Student: The target is an SCP2 domain-containing protein from unclassified Spirochaetota: MQELSVEQCLETFRLKMHDPRVVKDYKGWSGKVMQYYFPDTGRYFHIRFQDGLPQPAVEGKPEKADVFYEMSSAVFRALSRKEISGLKAFAQGKVKVRAAMPDLLKLQKLDSL

The starting minibinder is: MSEFREMLEFFKRILEAILEELEKGNPDKKEYFEELYEEFQEQFKRIVEEFIKQSKSGGEPDEEYIKLIFEIYEMFEEWRELLERL

Tutor: All structures and binding outcomes here are computer predictions, not measurements.

Student: What is the net effect on binding of the binder mutations Met7→Gln, Glu21→Pro and Lys29→Thr?

Tutor: A large predicted loss. In the parent sequence, Met7 rests against the target's Met101, Pro102 and Leu105, Glu21 meets its Ala91 and Gln92, and Lys29 hydrogen-bonds to its Gln92 backbone. The mutant cannot be placed reliably. Proline may disrupt the first helix, and glutamine may be too polar for that greasy patch.

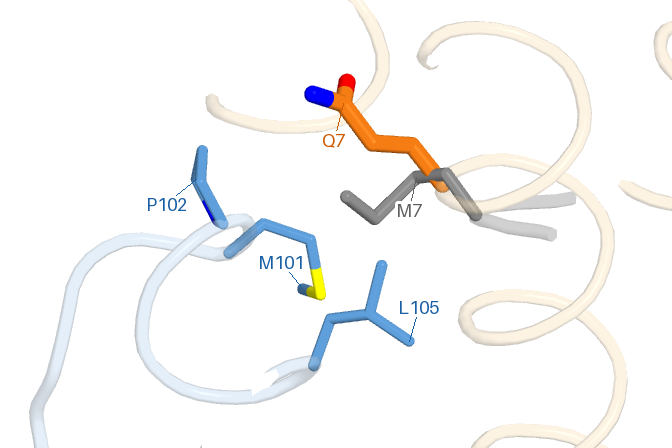
Met7→Gln beside Met101, Pro102 and Leu105, with the old side chain gray, the new one orange and these target residues blue. Dashes in these pictures mark polar contacts in a single prediction; a bond that most other predictions lack is treated as absent in the text.

Student: Is it true that Ile14→Pro, Ala17→Val and Glu21→Asp would leave binding unaffected?

Tutor: No, predicted binding drops sharply, leaving no trustworthy docked structure. Ile14 and Ala17 normally cover the target's Leu87, with Ile14 also reaching its Met101. Proline cannot donate a helical backbone hydrogen bond, making it the likeliest culprit, though the mutations are not separated.

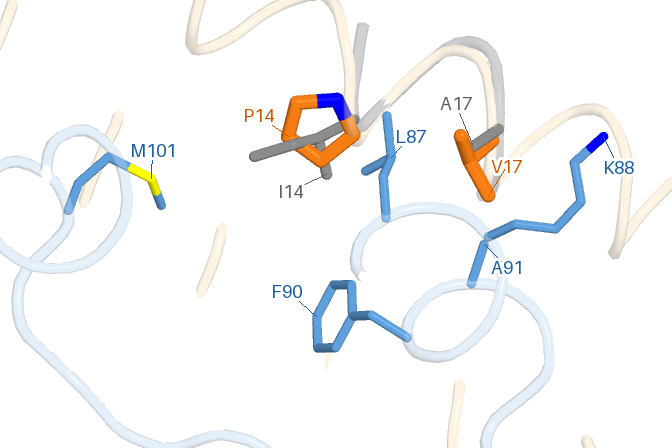
Ile14→Pro and Ala17→Val, overlaid on the parent's pose, near target Leu87 and Met101.

Student: With Met7→Gln and Phe10→Leu, would the complex be more or less stable?

Tutor: Far less stable, by prediction. The binder's Phe10 ring nestles among the target's Met101, Leu104, Leu105 and Gln108, one helical turn from Met7. The mutant's position is uncertain, but shrinking one hydrophobic side chain and making its neighbour polar plausibly undermines a shared anchor.

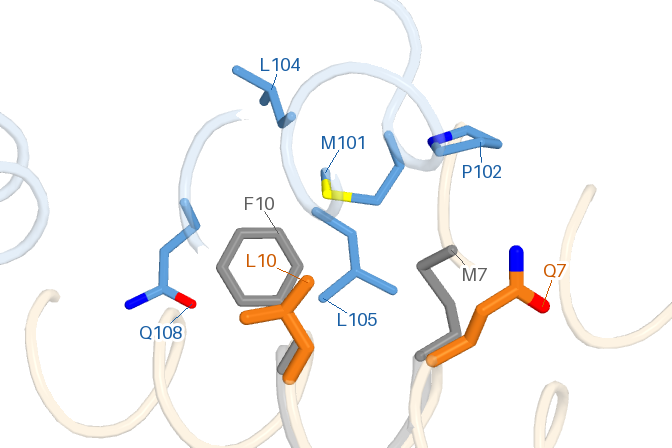
Phe10→Leu and Met7→Gln, overlaid on the parent's pose, near target Met101, Leu104 and Leu105.

Student: Does the mutant with Phe10→Val and Arg13→Tyr gain or lose affinity?

Tutor: It loses predicted affinity. Valine is much shorter than phenylalanine and less comfortable in a helix, while tyrosine may not reproduce Arg13's hydrogen bond to the target's Gln108. Without a dependable structure, both explanations remain inferences.

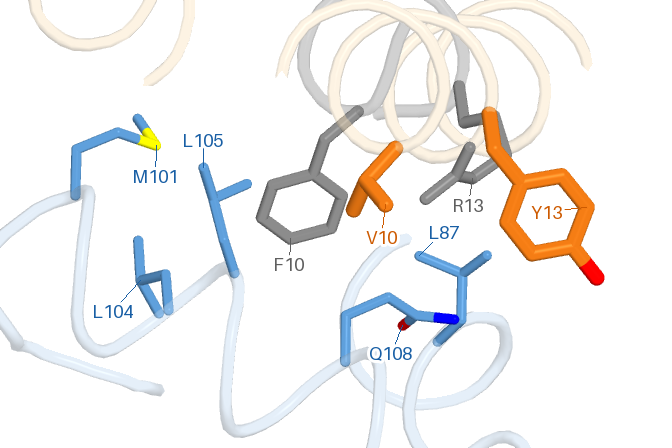
Phe10→Val and Arg13→Tyr near target Leu87, Leu105 and Gln108.

Student: What net effect do Tyr32→Ser and Glu39→Val have?

Tutor: A net loss in modelled binding. Tyr32, on the binder's second helix, hydrogen-bonds to the target's Phe90 backbone and lies against its Gly93, while Glu39 only grazes its Arg98 and Ala99. Neither replacement holds a contact, serine presumably being too short. The binder's Ile14, Phe40 and Gln43 also lose interactions with target Met101.

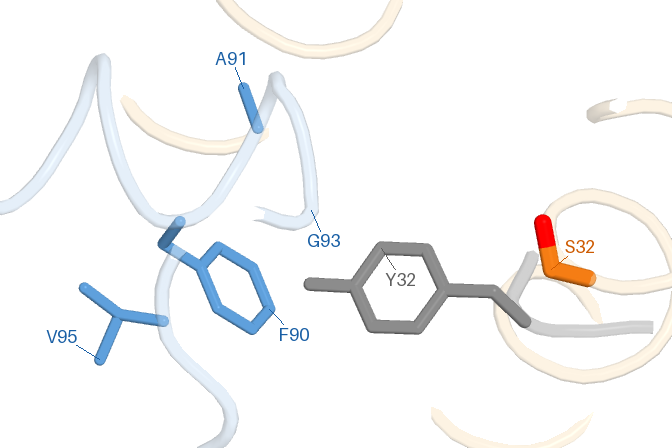
Tyr32→Ser near target Phe90 and Gly93.

Student: Would Phe10→Leu with Ala17→Lys leave binding unchanged?

Tutor: No, computed binding falls steeply, and no clear binding arrangement emerges. The ring against the target's Met101 and Leu105 is gone, and a long, charged side chain replaces the alanine facing its hydrophobic Leu87. Either could hurt.

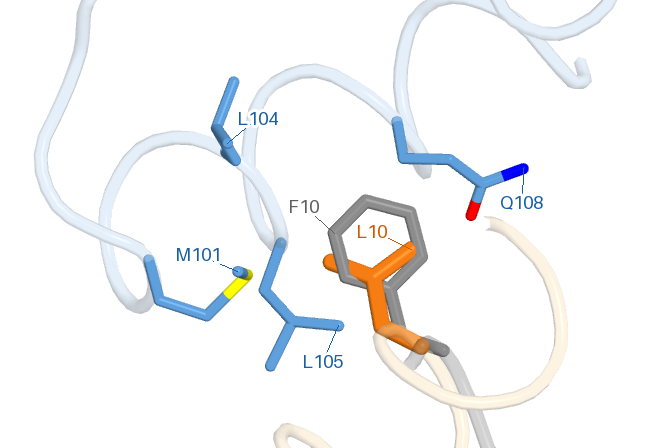
Phe10→Leu near target Met101, Leu104, Leu105 and Gln108.

Student: If Arg13→Lys, Ala17→Ile and Ile47→Ser go in, is the complex more or less stable?

Tutor: Less stable in the model. Lys13 leans on the target's Leu87 instead of bonding to its Gln108. Ile17 reaches target Leu87 and Ala91, and Ile14 picks up target Phe90. However, binder positions 14, 40 and 47 all lose hold of target Met101, and Met7 leaves target Pro102. Gains at one end of the site may not repay losses at the other.

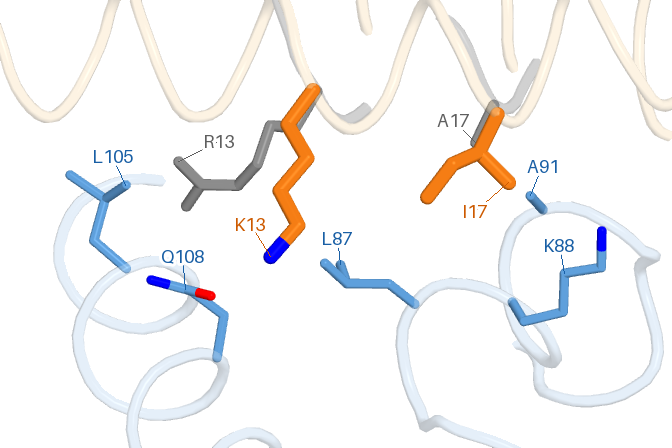
Ala17→Ile and Arg13→Lys near target Leu87, Ala91 and Gln108.

Student: Is affinity gained or lost with Glu6→Ile and Gln43→Lys?

Tutor: Predicted affinity is gained, and this mutant becomes the parent sequence. Position 6 trades a salt bridge with the target's Lys109 for hydrophobic contact with its Leu105. Lys43 keeps the hydrogen bond to the target's Ala99 backbone and still lies against its Met101, though no longer bonded to that backbone. Elsewhere, Arg13 loses its bond to target Gln108, and Ile14 and Phe40 slip off target Met101. Covering Leu105 may help, but the contacts do not fully explain the gain.

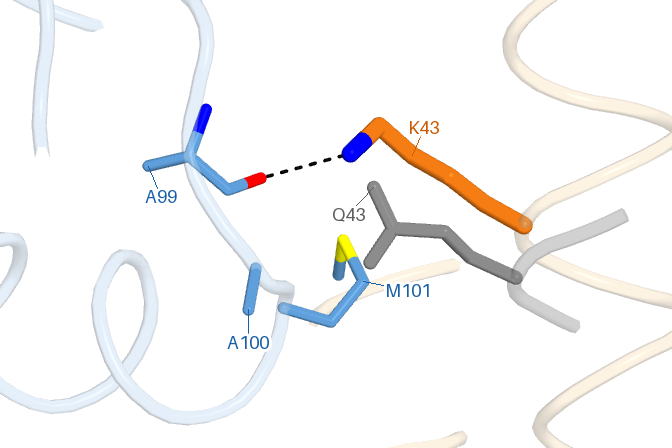
Gln43→Lys near target Ala99, Ala100 and Met101.

Student: What is the net effect of Met7→Gln and Phe10→Leu on this new parent sequence?

Tutor: Again a large predicted loss, with no reliable placement. Ile6 apparently cannot make up for what Met7 and Phe10 provide around the target's Met101 and Leu105.

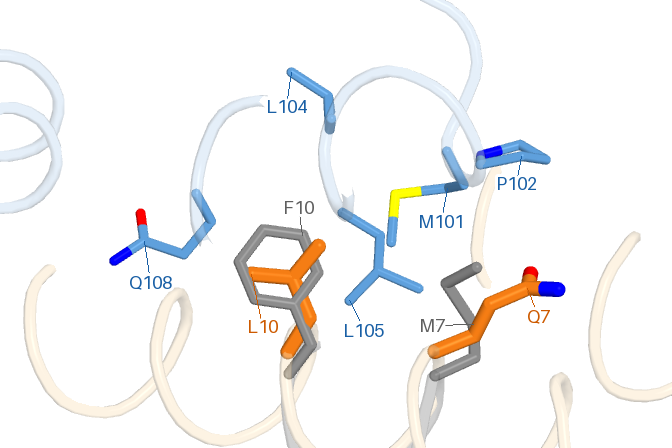
Phe10→Leu and Met7→Gln near target Met101, Pro102, Leu104 and Leu105.

Student: Is binding unaffected by Ile6→Arg, Arg13→Glu and Lys29→Leu?

Tutor: No, predicted binding rises, and all three join Lys43 in the parent sequence. Where Arg13 only brushes the target's Leu87 and Gln108, Glu13 settles against the former and hydrogen-bonds to the latter. Leu29 rests on target Gln92, replacing lysine's hydrogen bond to that backbone. Arg6 gives up target Leu105 and sits near the target's similarly charged Lys109, which looks unfavorable, so the other mutations may outweigh it.

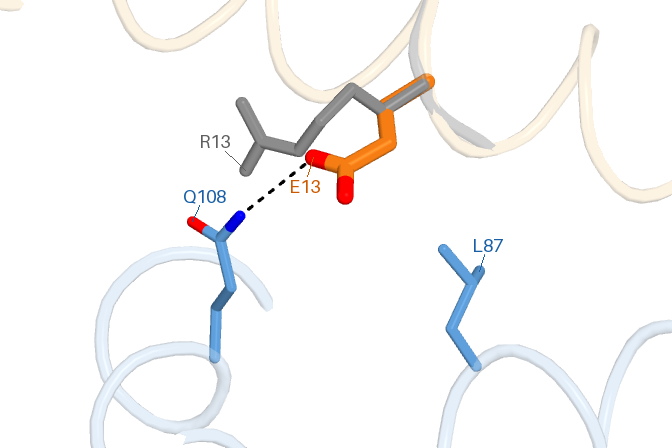
Arg13→Glu near target Leu87 and Gln108.

Student: Would Glu3→Leu, Phe10→Leu and Tyr32→His make the complex more or less stable?

Tutor: Less stable, as computed. Position 3 skims the target's Leu105 either way. Leu10 keeps phenylalanine's partners, but Met7 loses its contact with that same Leu105. His32 stays against target Gly93 and bonds to the backbones of Ala91 and Gly93 instead of Phe90. The smaller side chains may reach the same surfaces while filling them less well.

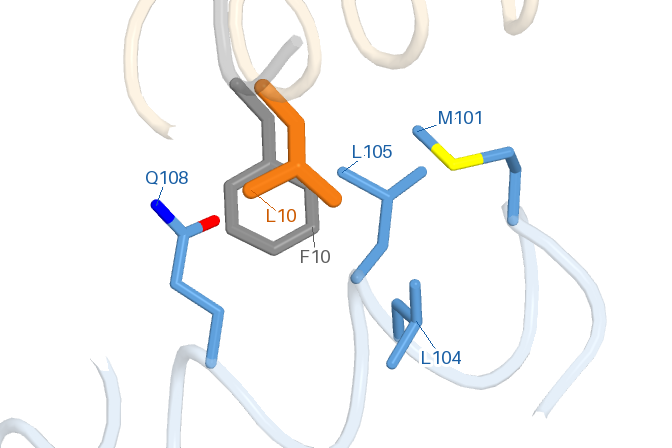
Phe10→Leu among target Met101, Leu104, Leu105 and Gln108.

Student: Does combining Met7→Gln, Tyr32→His and Glu81→Arg raise or lower affinity?

Tutor: It lowers predicted affinity. Gln7 makes only glancing contact with the target's Met101, Pro102 and Leu105, where methionine fits closely. His32 shifts the backbone hydrogen bond to target Ala91, and Leu29 comes off target Gln92. Position 81, on the binder's third helix, has no lasting target contact before or after.

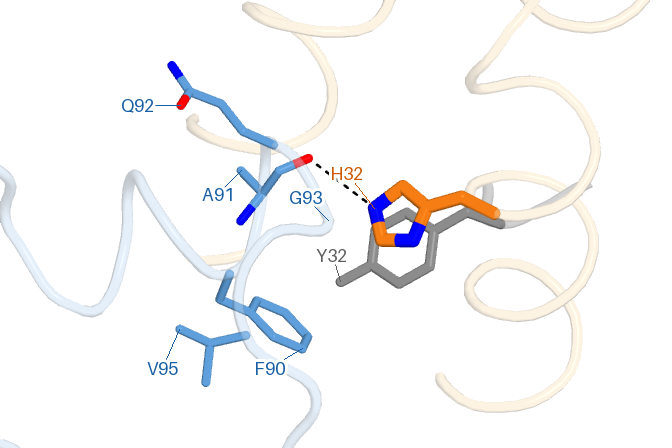
Tyr32→His near target Phe90, Ala91, Gln92 and Gly93.

Student: What is the net result of Phe10→Lys with Tyr32→Val?

Tutor: A large loss in expected binding, with no well-defined complex. Lysine would bring a charge among the target's Met101, Leu104 and Leu105, and valine has no hydroxyl to offer its Phe90 backbone. Both ends of the interface probably suffer.

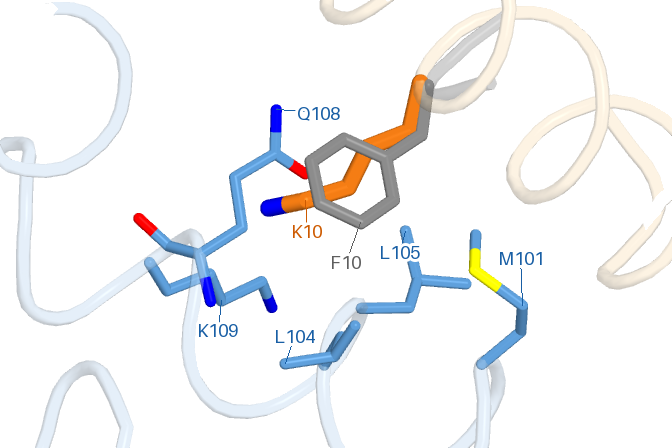
Phe10→Lys, overlaid on the parent's pose, near target Met101, Leu105 and Lys109.

Student: Would Met7→Gln and Tyr32→His by themselves leave binding as it is?

Tutor: No, modelled binding drops. Gln7 again scarcely reaches methionine's partners, and His32 bonds to the target's Ala91 and Gly93 backbones rather than its Phe90. The pair loses with or without Glu81→Arg, so that mutation is not needed to explain the earlier drop.

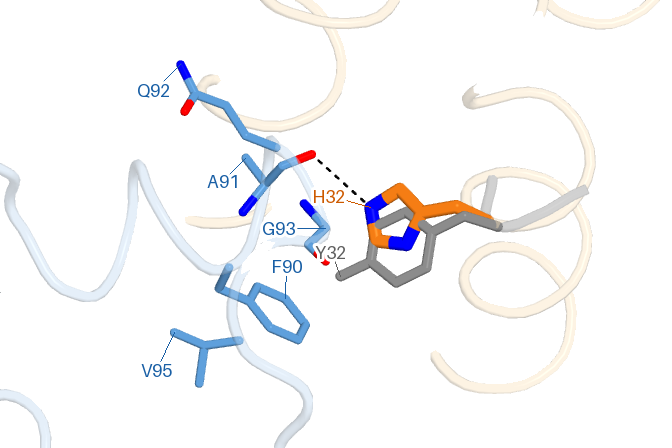
Tyr32→His beside target Phe90, Ala91 and Gly93.

Student: Is the complex more or less stable with Phe11→Tyr, Glu21→Ile and Lys24→Asp?

Tutor: Much less stable, the prediction says. In the parent sequence, Phe11 touches target Met101, while Glu21 forms a salt bridge with target Lys88 and a hydrogen bond to target Gln92. Isoleucine can make neither bond, and tyrosine adds a polar group near a greasy contact. That may outweigh any relief of repulsion between the binder's Lys24 and target Lys88, although the mutant's own contacts are unresolved.

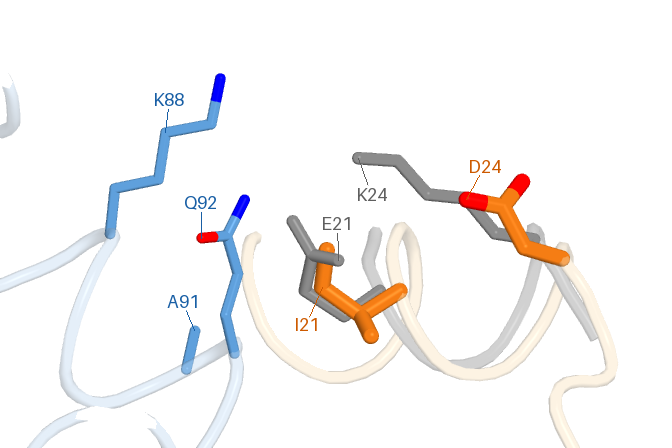
Glu21→Ile and Lys24→Asp near target Lys88, Ala91 and Gln92.

Student: Does the mutant carrying Met7→Gln, Phe10→Leu and Tyr32→His gain or lose affinity?

Tutor: It loses a great deal of predicted affinity. Gln7 meets the target's Met101 and Leu105 but not its Pro102, Leu10 retains phenylalanine's neighbours, and His32 again bonds to target Ala91 and Gly93. Adding Phe10→Leu deepens the loss from the other two mutations. The contacts hardly show why, but the ring's size and shape may matter.

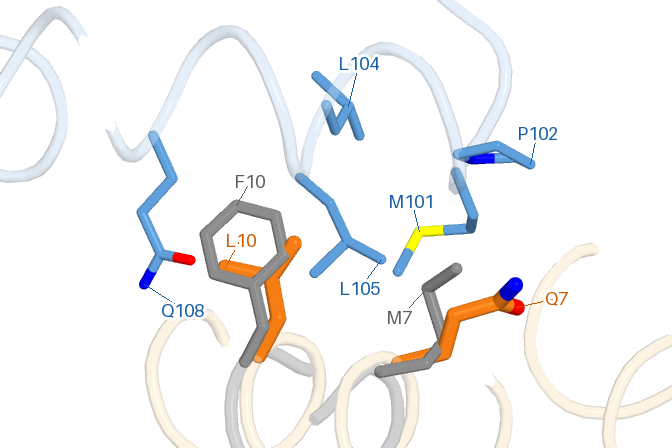
Phe10→Leu and Met7→Gln beside target Met101, Pro102, Leu105 and Gln108.

Student: Which design is best overall?

Tutor: The one with Glu6→Arg, Arg13→Glu, Lys29→Leu and Gln43→Lys, predicted to bind far better than the start, with a confidently modelled interface: MSEFRRMLEFFKEILEAILEELEKGNPDLKEYFEELYEEFQEKFKRIVEEFIKQSKSGGEPDEEYIKLIFEIYEMFEEWRELLERL

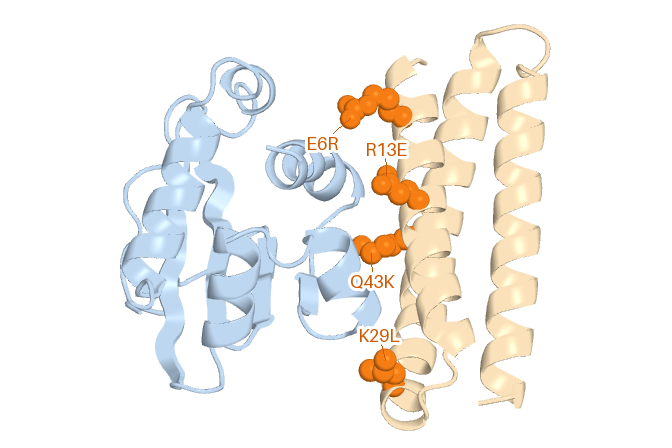
The final complex, with the target pale blue, the binder pale orange and side chains that differ from the start as orange spheres.

Student: What does this target want from a binder?

Tutor: The predictions favor substantial hydrophobic side chains over the target's Met101, Leu104 and Leu105 patch, supplied by Met7, Phe10 and Phe11. The binder's Ile14 and Ala17 cover target Leu87, and its Leu36 and Phe40 cover target Phe90.

Around that core, they favor polar groups with enough reach: Tyr32 and Lys43 for the target's Phe90 and Ala99 backbones, Glu13 for its Gln108, and Glu20 and Glu21 for its Lys88. Leucine is accommodated at binder position 29, and position 6 accepts quite different side chains.

They disfavor prolines in the first helix, smaller or charged replacements for Phe10, glutamine at position 7, shorter side chains at 32, and giving up Glu21. Since the mutations come in groups, most of these single-position preferences remain inferences.